# Tuning a nanobody against adenosylmethionine decarboxylase

The target was adenosylmethionine decarboxylase from Actinomycetota, an enzyme of polyamine synthesis; the sequence may represent only one domain.

Target sequence: MRLYAMDAWVRRPAVLTDVGTLRTSMYAAAEAGGATVVGEEFFVFPNGAVTGVLVLAQSHLSIHTWPELSLANVDLLSYGELRGDVVLRVLEERLDVERMNVTCIERAVG

Starting nanobody: DVQLQASGGGSVQAGGSLRLSCVASQNIRSFDFVGWYRQVPGSQRERVALIVDDYIDYAGSVEGRFTISRDNAKNSIYLQMNNLKPEDSAVYYCRAFIRREYWGQGTQVTVSS

Predicted complex (target, then binder):
């Protein structure tokens, strides 16, 4: 399986404090990649930053936002037939990302 | 709440075509995603086709034969099914997500050899 780490700088930082939009964007991205969401947890910090996690069947998708830096840190553990590239592409488009870095690490399954 | 009404199912000979329709109860122009799923008795429901933003995805077993589309003005989602095979026989369900998931009631598709 693969761990994708995306650092995304967004054009409009207001999205990074909008937990509703972040949540629906993550659900749409997970579904586009072929995942089934089985749980969620989102936390909004006093400065508006959001930490969110979707529990996927046998994996996860997480986000940590830094509104003051116009930055989102996204982690995706991709397992089986999950299309990680599609997940990240949907997030890139929905968050209106200006630039990003993506690192992919192979993870052991056994 | 959003209600989805699926229609267009029926019986057809192998090689035939059907067009499924799914109408939403509200004029909602911004579904996060929409799709068609199918289920035969005793099996898990499987994804047939999905639209998420600009992405359209098909199950490998239907690629090239089925086409999903949507008409936002009519709040409708379509599945054009061509070159139907007996293994396509199933109950077909439409699905939409706007804040949470919603499912249509299903429409039966039966393909005879």

The site lay mainly on two helical stretches of the target, Arg23 to Gly33 and Val86 to Arg94, plus the loop residues Gly34 and Ala35. Numbering runs sequentially along each chain, without an antibody scheme.

All structures were modeled, and every statement about binding is a prediction from those models, not a measurement. Each trial made substitutions in the nanobody and was compared with the baseline, the best design up to that point.

## Trial 1: arginine in place of Leu50 and Tyr55

This pair ranked far lower than the starting design. In CDR2, Leu50 had rested against target Glu31, and Tyr55 against target Val86 and Val90. The variant could not be placed reliably on the target. Two long cations may have been hard to accommodate, especially beside the nonpolar valines.

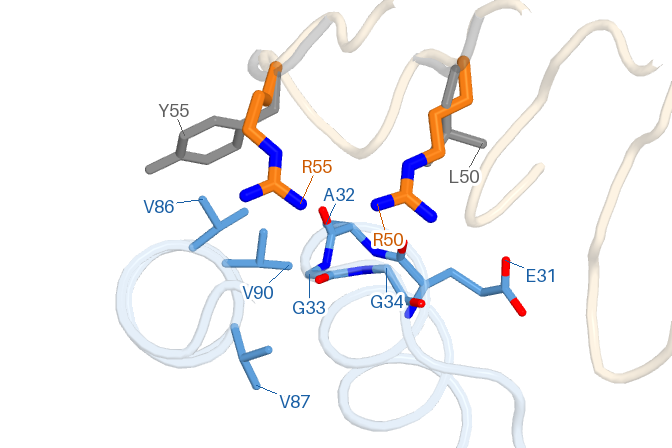
Arginines at 50 and 55, overlaid on the baseline pose near target Glu31, Val86 and Val90, with old side chains gray, new ones orange and target residues blue. In every panel, a dashed line is a polar contact in that particular model; some don't hold up in repeat predictions, and the text doesn't count them.

## Trial 2: leucine in place of Phe33 and Tyr55, phenylalanine in place of Leu50

Predicted affinity fell sharply. Phe33, in CDR1, had covered target Ala28 and Glu31. The variant gave up two contacting rings, added one at position 50 and had no dependable binding mode. Keeping the side chains hydrophobic was apparently not enough; shape probably mattered too.

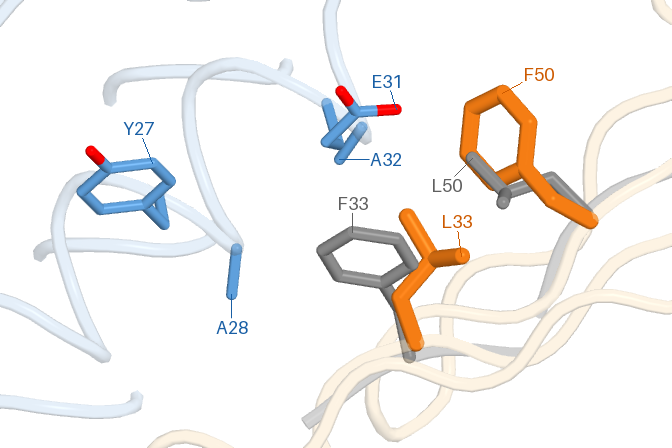
Leu33 and Phe50, overlaid near target Tyr27, Ala28, Glu31 and Ala32.

## Trial 3: leucine in place of Phe33, glutamate in place of Asp53

The variant was a much poorer predicted binder. Asp53, in CDR2, had formed a salt bridge with target Arg94. Glutamate kept the charge but added length, while leucine offered less surface than the ring it replaced. With the pose uncertain, neither could be singled out, and the starting design remained the baseline.

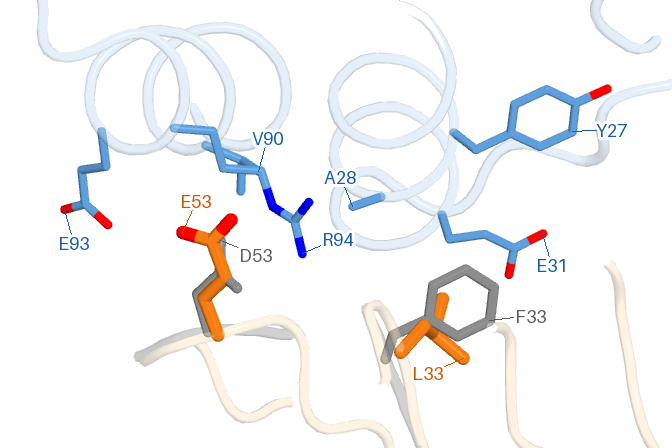
Leu33 and Glu53, overlaid near target Ala28, Glu31 and Arg94.

## Trial 4: glutamate in place of Asp32, lysine in place of Arg95

Predicted affinity rose sharply, and this design became the baseline. In CDR1, Glu32 kept aspartate's salt bridge and backbone hydrogen bond to target Arg94, and also lay against target Thr24 and Arg94. In CDR3, Lys95 preserved the salt bridge to target Glu31, which gained a hydrogen bond from framework Tyr37.

Both substitutions conserved charge while changing reach. They may have let the polar network settle better, but their contributions could not be separated.

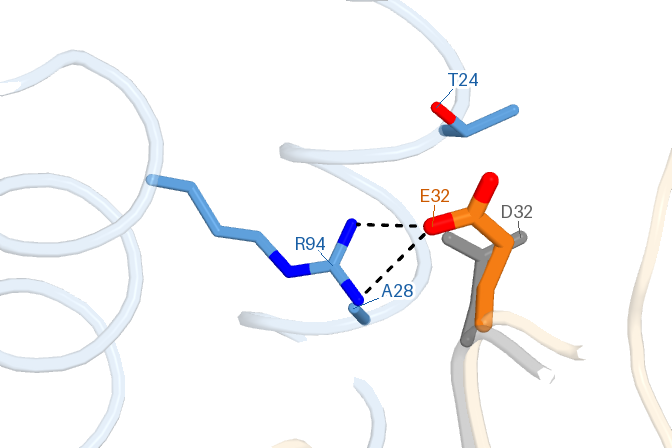
Glutamate in place of Asp32, with target Thr24, Ala28 and Arg94.

## Trial 5: asparagine in place of Asp57, tryptophan in place of Phe97

These substitutions were predicted to destabilize the complex severely, and no convincing pose emerged. Asp57, in CDR2, had bridged to target Arg83 at the start but had no consistent partner in this baseline. Phe97, in CDR3, had leaned on target Tyr27, where the larger indole may not have fitted.

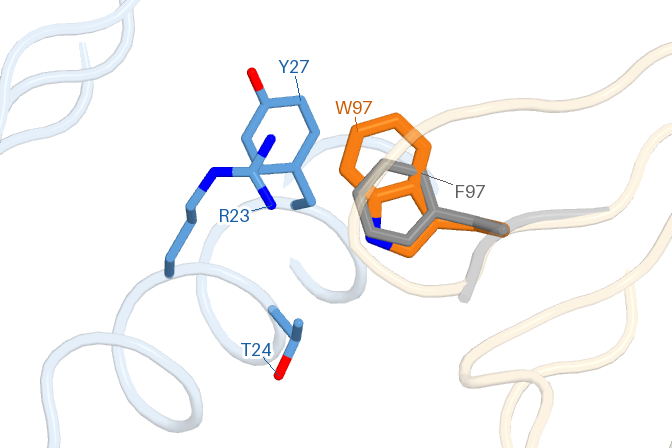
Trp97, overlaid near target Arg23, Thr24 and Tyr27.

## Trial 6: tryptophan in place of Phe97, glycine in place of Arg99

This variant ranked far lower and had no well-defined placement. Arg99, in CDR3, had hydrogen-bonded to target Arg23 through its backbone, which glycine could in principle also do. Suspicion therefore fell on Trp97, shared with the previous trial.

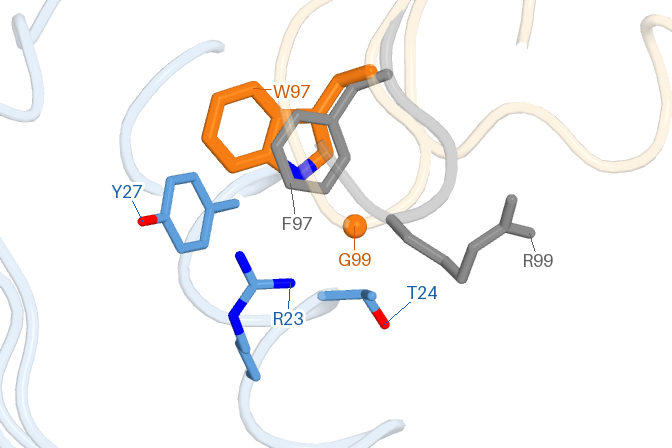
Trp97 and Gly99, overlaid near target Arg23, Thr24 and Tyr27.

## Trial 7: alanine in place of Leu50, asparagine in place of Asp57, glycine in place of Arg99

The result was a far better predicted binder, and all three substitutions were carried forward. Ala50 still touched target Glu31 but no longer Ala32, whose backbone now hydrogen-bonded to Asn57. Gly99 retained the backbone bond to target Arg23. Framework Arg47 moved its hydrogen bond from the backbone of target Glu31 to that of Gly34, and packed there. Phe33 reached target Tyr27, while Tyr55 left target Ala32.

A smaller residue at 50 may have made room for this rearrangement. Asn57 and Gly99 were evidently acceptable here, strengthening the case against Trp97.

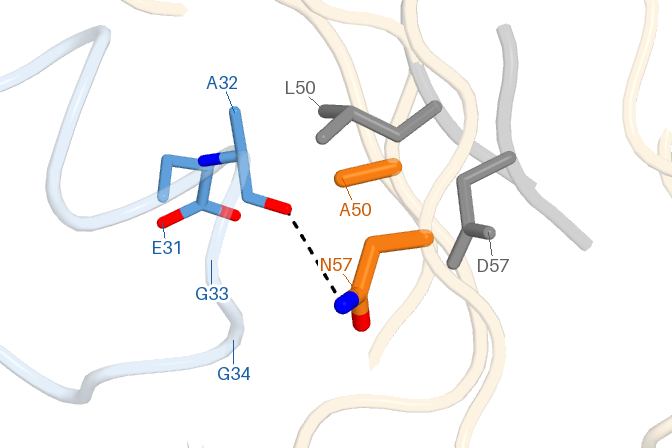
Ala50 and Asn57, with target Glu31, Ala32, Gly33 and Gly34.

## Trial 8: alanine in place of Asp53, histidine in place of Lys95, glutamate in place of Phe97

Predicted affinity was far lower. Alanine could not reproduce the salt bridge to target Arg94, and mostly neutral histidine was an unlikely partner for target Glu31. Glutamate put a charge where a ring had met target Tyr27. Any of these could explain why the model found no reliable pose.

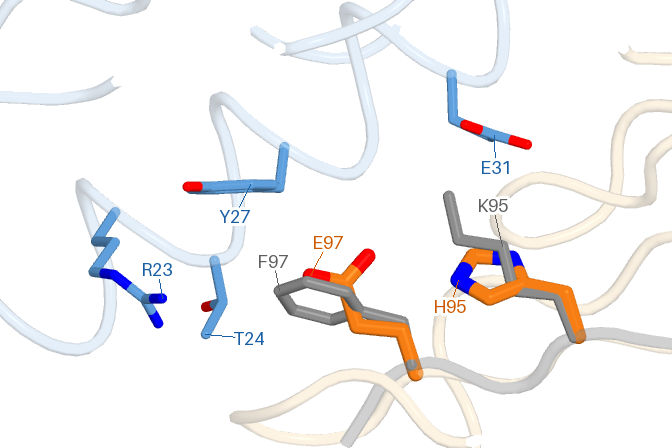
His95 and Glu97, overlaid near target Tyr27 and Glu31.

## Trial 9: tyrosine in place of Asn57, isoleucine in place of Phe97, glutamate in place of Gly99

The design ranked far below the baseline, with its position on the target unresolved. Bulky tyrosine replaced the amide beside target Ala32, and branched isoleucine replaced the flat ring on target Tyr27. Either could have spoiled the fit, as could a new charge at the backbone contact with target Arg23.

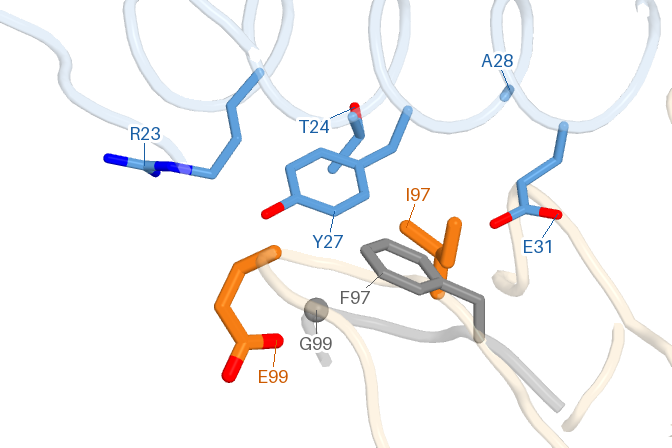
Ile97 and Glu99, with target Arg23, Thr24 and Tyr27.

## Trial 10: aspartate in place of Glu32, asparagine in place of Gly99

Predicted affinity rose, making this the new baseline. The restored Asp32 no longer touched target Thr24, but kept the salt bridge to target Arg94 and regained a backbone hydrogen bond to it. Asn99 maintained the backbone bond to target Arg23, while Lys95 lost its bridge to target Glu31.

The contacts did not clearly explain the gain. Asparagine, being less flexible than glycine, may have steadied CDR3.

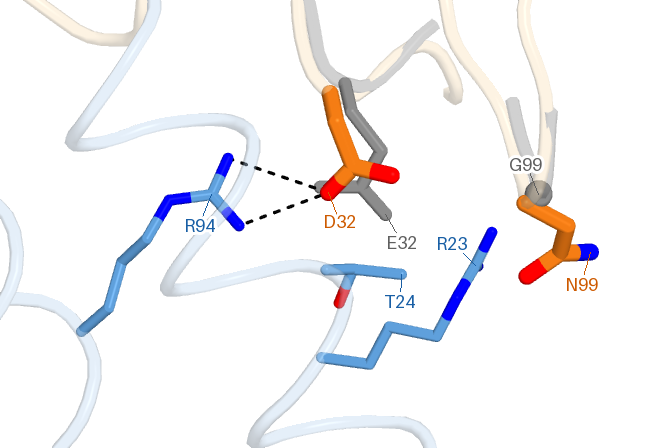
Asp32 and Asn99, with target Arg23, Thr24 and Arg94.

## Trial 11: arginine in place of Ala50, tryptophan in place of Asp53

This pair was predicted to destabilize the complex greatly and yielded no trustworthy pose. Tryptophan removed an acidic partner of target Arg94. Arginine might seem suited to target Glu31, but probably crowded a spot where alanine already made contact.

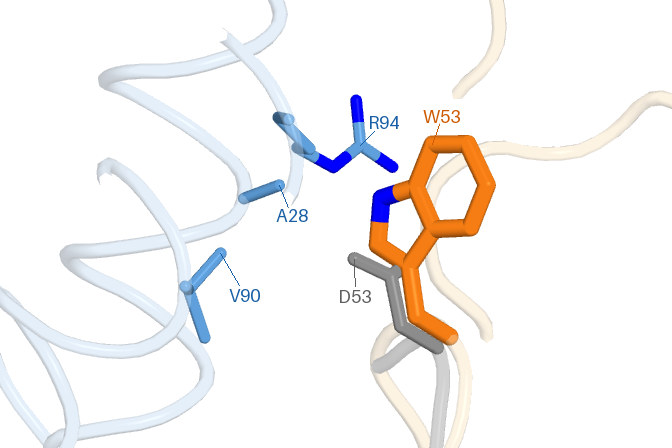
Trp53, overlaid near target Ala28, Val90 and Arg94.

## Trial 12: methionine in place of Val52, serine in place of Phe97

Predicted affinity dropped steeply. Val52, in CDR2, had nestled against target Ala28, Glu31 and Ala32, leaving perhaps too little space for methionine. Serine offered little surface to target Tyr27. The pose was too uncertain to distinguish these explanations.

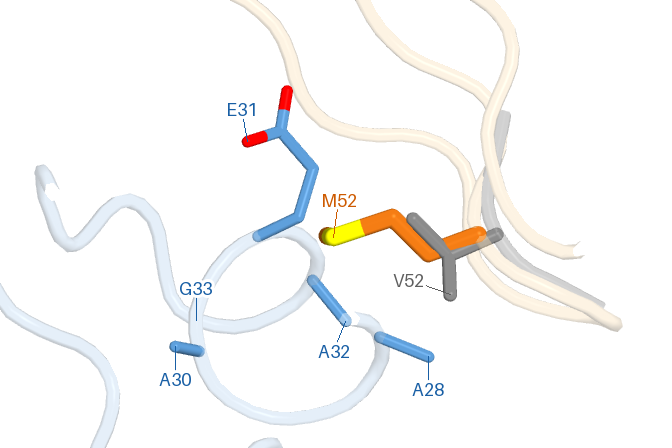
Met52, overlaid near target Ala28, Glu31 and Ala32.

## Trial 13: tyrosine in place of Asp32, proline in place of Ala50

The variant ranked far lower. Tyr32 touched target Thr24 and kept the backbone bond to target Arg94, but could not form the salt bridge. Pro50 still met target Glu31. Arg47 traded its bridge to target Glu31 for one to Glu81 and lost its bonds to the backbone of Gly34 and Ala35.

Asn57 gained a bond to the backbone of target Gly33, but Asp53 now sat near the like-charged target Glu93. The new contacts apparently did not compensate for the disturbed charge pairing.

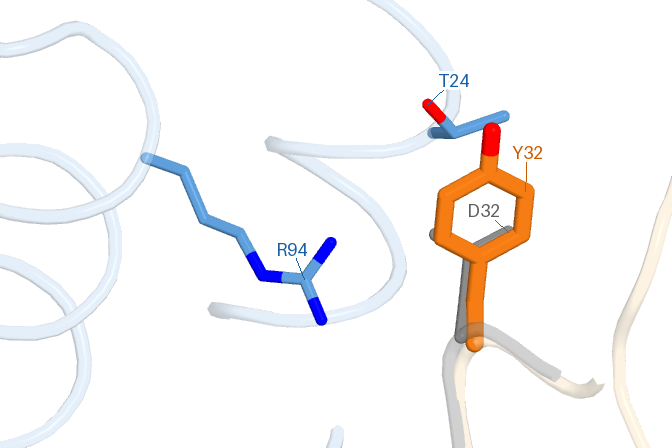
Tyrosine in place of Asp32, with target Thr24 and Arg94.

## Trial 14: glutamine in place of Asp32, leucine in place of Phe33

This was a much poorer predicted binder. Gln32 hydrogen-bonded to target Arg94 without a salt bridge, and Leu33 touched target Glu31 but no longer Tyr27 or Ala28. Arg47 lost its links to target Glu31 and Ala35, Ala50 left target Glu31, and Asp53 approached target Glu93.

Lys95 gained bonds to target Tyr27 and Glu31, seemingly too little to offset losing both an acid and a ring.

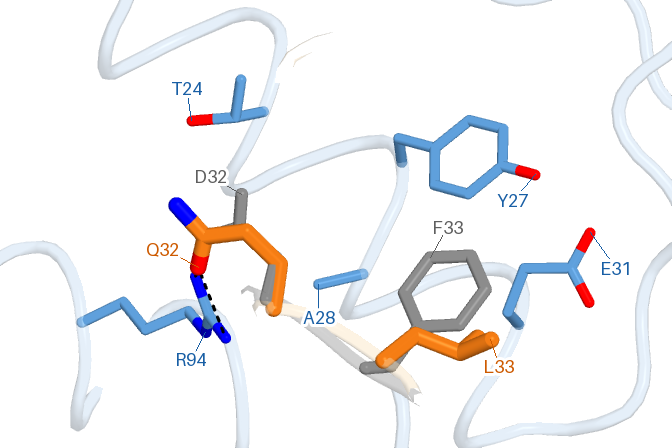
Gln32 and Leu33, with target Tyr27, Ala28, Glu31 and Arg94.

## Trial 15: leucine in place of Tyr55 and Asn57

Predicted affinity fell. Tyr55 had spanned target Val86, Arg89, Val90 and Glu93, hydrogen-bonding to the last, whereas Leu55 only grazed the surface. Leu57 rested on target Ala32 without asparagine's hydrogen bond. Arg47 shifted from target Gly34 and Ala35 back to the Glu31 backbone, and Lys95 regained its bridge to target Glu31. Both positions probably benefited from polar groups that leucine lacked.

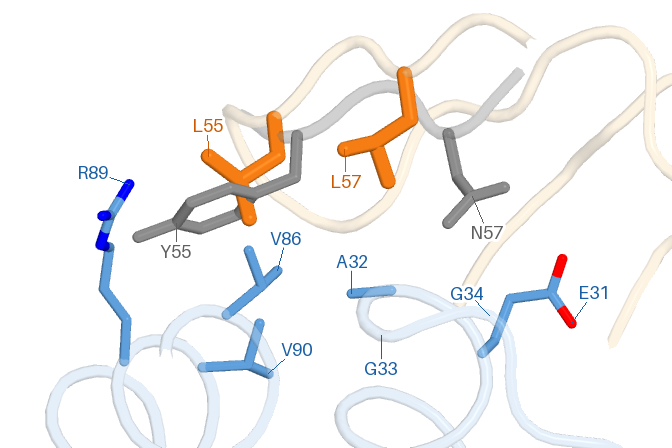
Leu55 and Leu57, with target Ala32, Val86, Arg89 and Val90.

## Trial 16: lysine in place of Phe33, valine in place of Ala50, alanine in place of Phe97

The design ranked far lower and could not be positioned with confidence. Both rings that had met target Tyr27 were gone, a plausible cause, although the added bulk at 50 beside target Glu31 may have contributed.

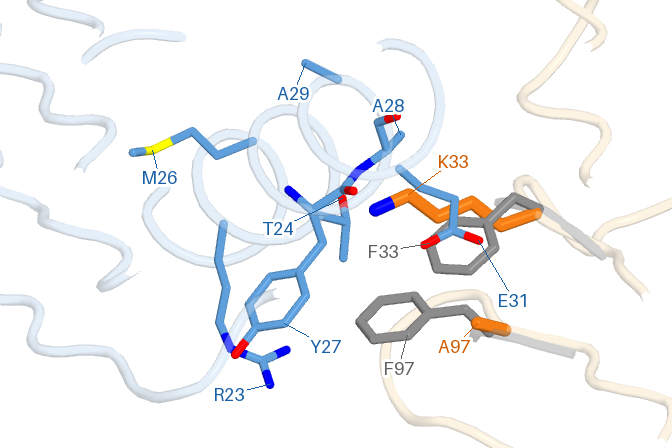
Lys33 and Ala97, overlaid near target Tyr27, Ala28 and Glu31.

## The resulting design

The best design came from trial 10. It ranked far higher than the start, had a confidently predicted interface, and differed by Ala50, Asn57, Lys95 and Asn99.

Final sequence: DVQLQASGGGSVQAGGSLRLSCVASQNIRSFDFVGWYRQVPGSQRERVAAIVDDYINYAGSVEGRFTISRDNAKNSIYLQMNNLKPEDSAVYYCKAFINREYWGQGTQVTVSS

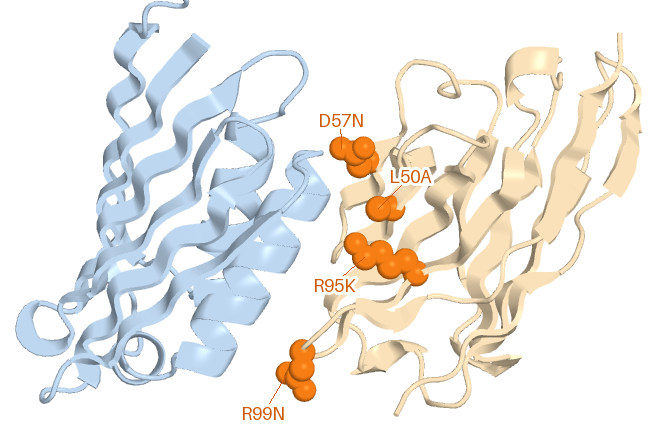
The whole final complex, with the target pale blue, the nanobody pale orange and side chains that differ from the start as orange spheres.

## What the predictions favor

The predictions favored nanobody Phe33 and Phe97 against target Tyr27, and acids at 32 and 53 against target Arg94. Either acid served at 32, with aspartate in the best design. Compact Ala50 and Val52 suited the helix around target Glu31, while Tyr55 supplied a broad ring and a hydroxyl for the stretch from target Val86 to Glu93.

Polar contacts completed the modeled interface. Nanobody Tyr37 and Arg47 engaged target Glu31, and Arg47 and Asn57 bonded to the target backbone at Ala32, Gly34 and Ala35. Position 99 reached target Arg23 through its own backbone, whether arginine, glycine or asparagine. Position 95 was basic in every leading design, though its salt bridge did not persist.

The predictions argued against replacing either phenylalanine or Tyr55, neutralizing 32 or 53, and enlarging Ala50 or Val52. Because substitutions always came in groups, these preferences remain inferences about individual positions.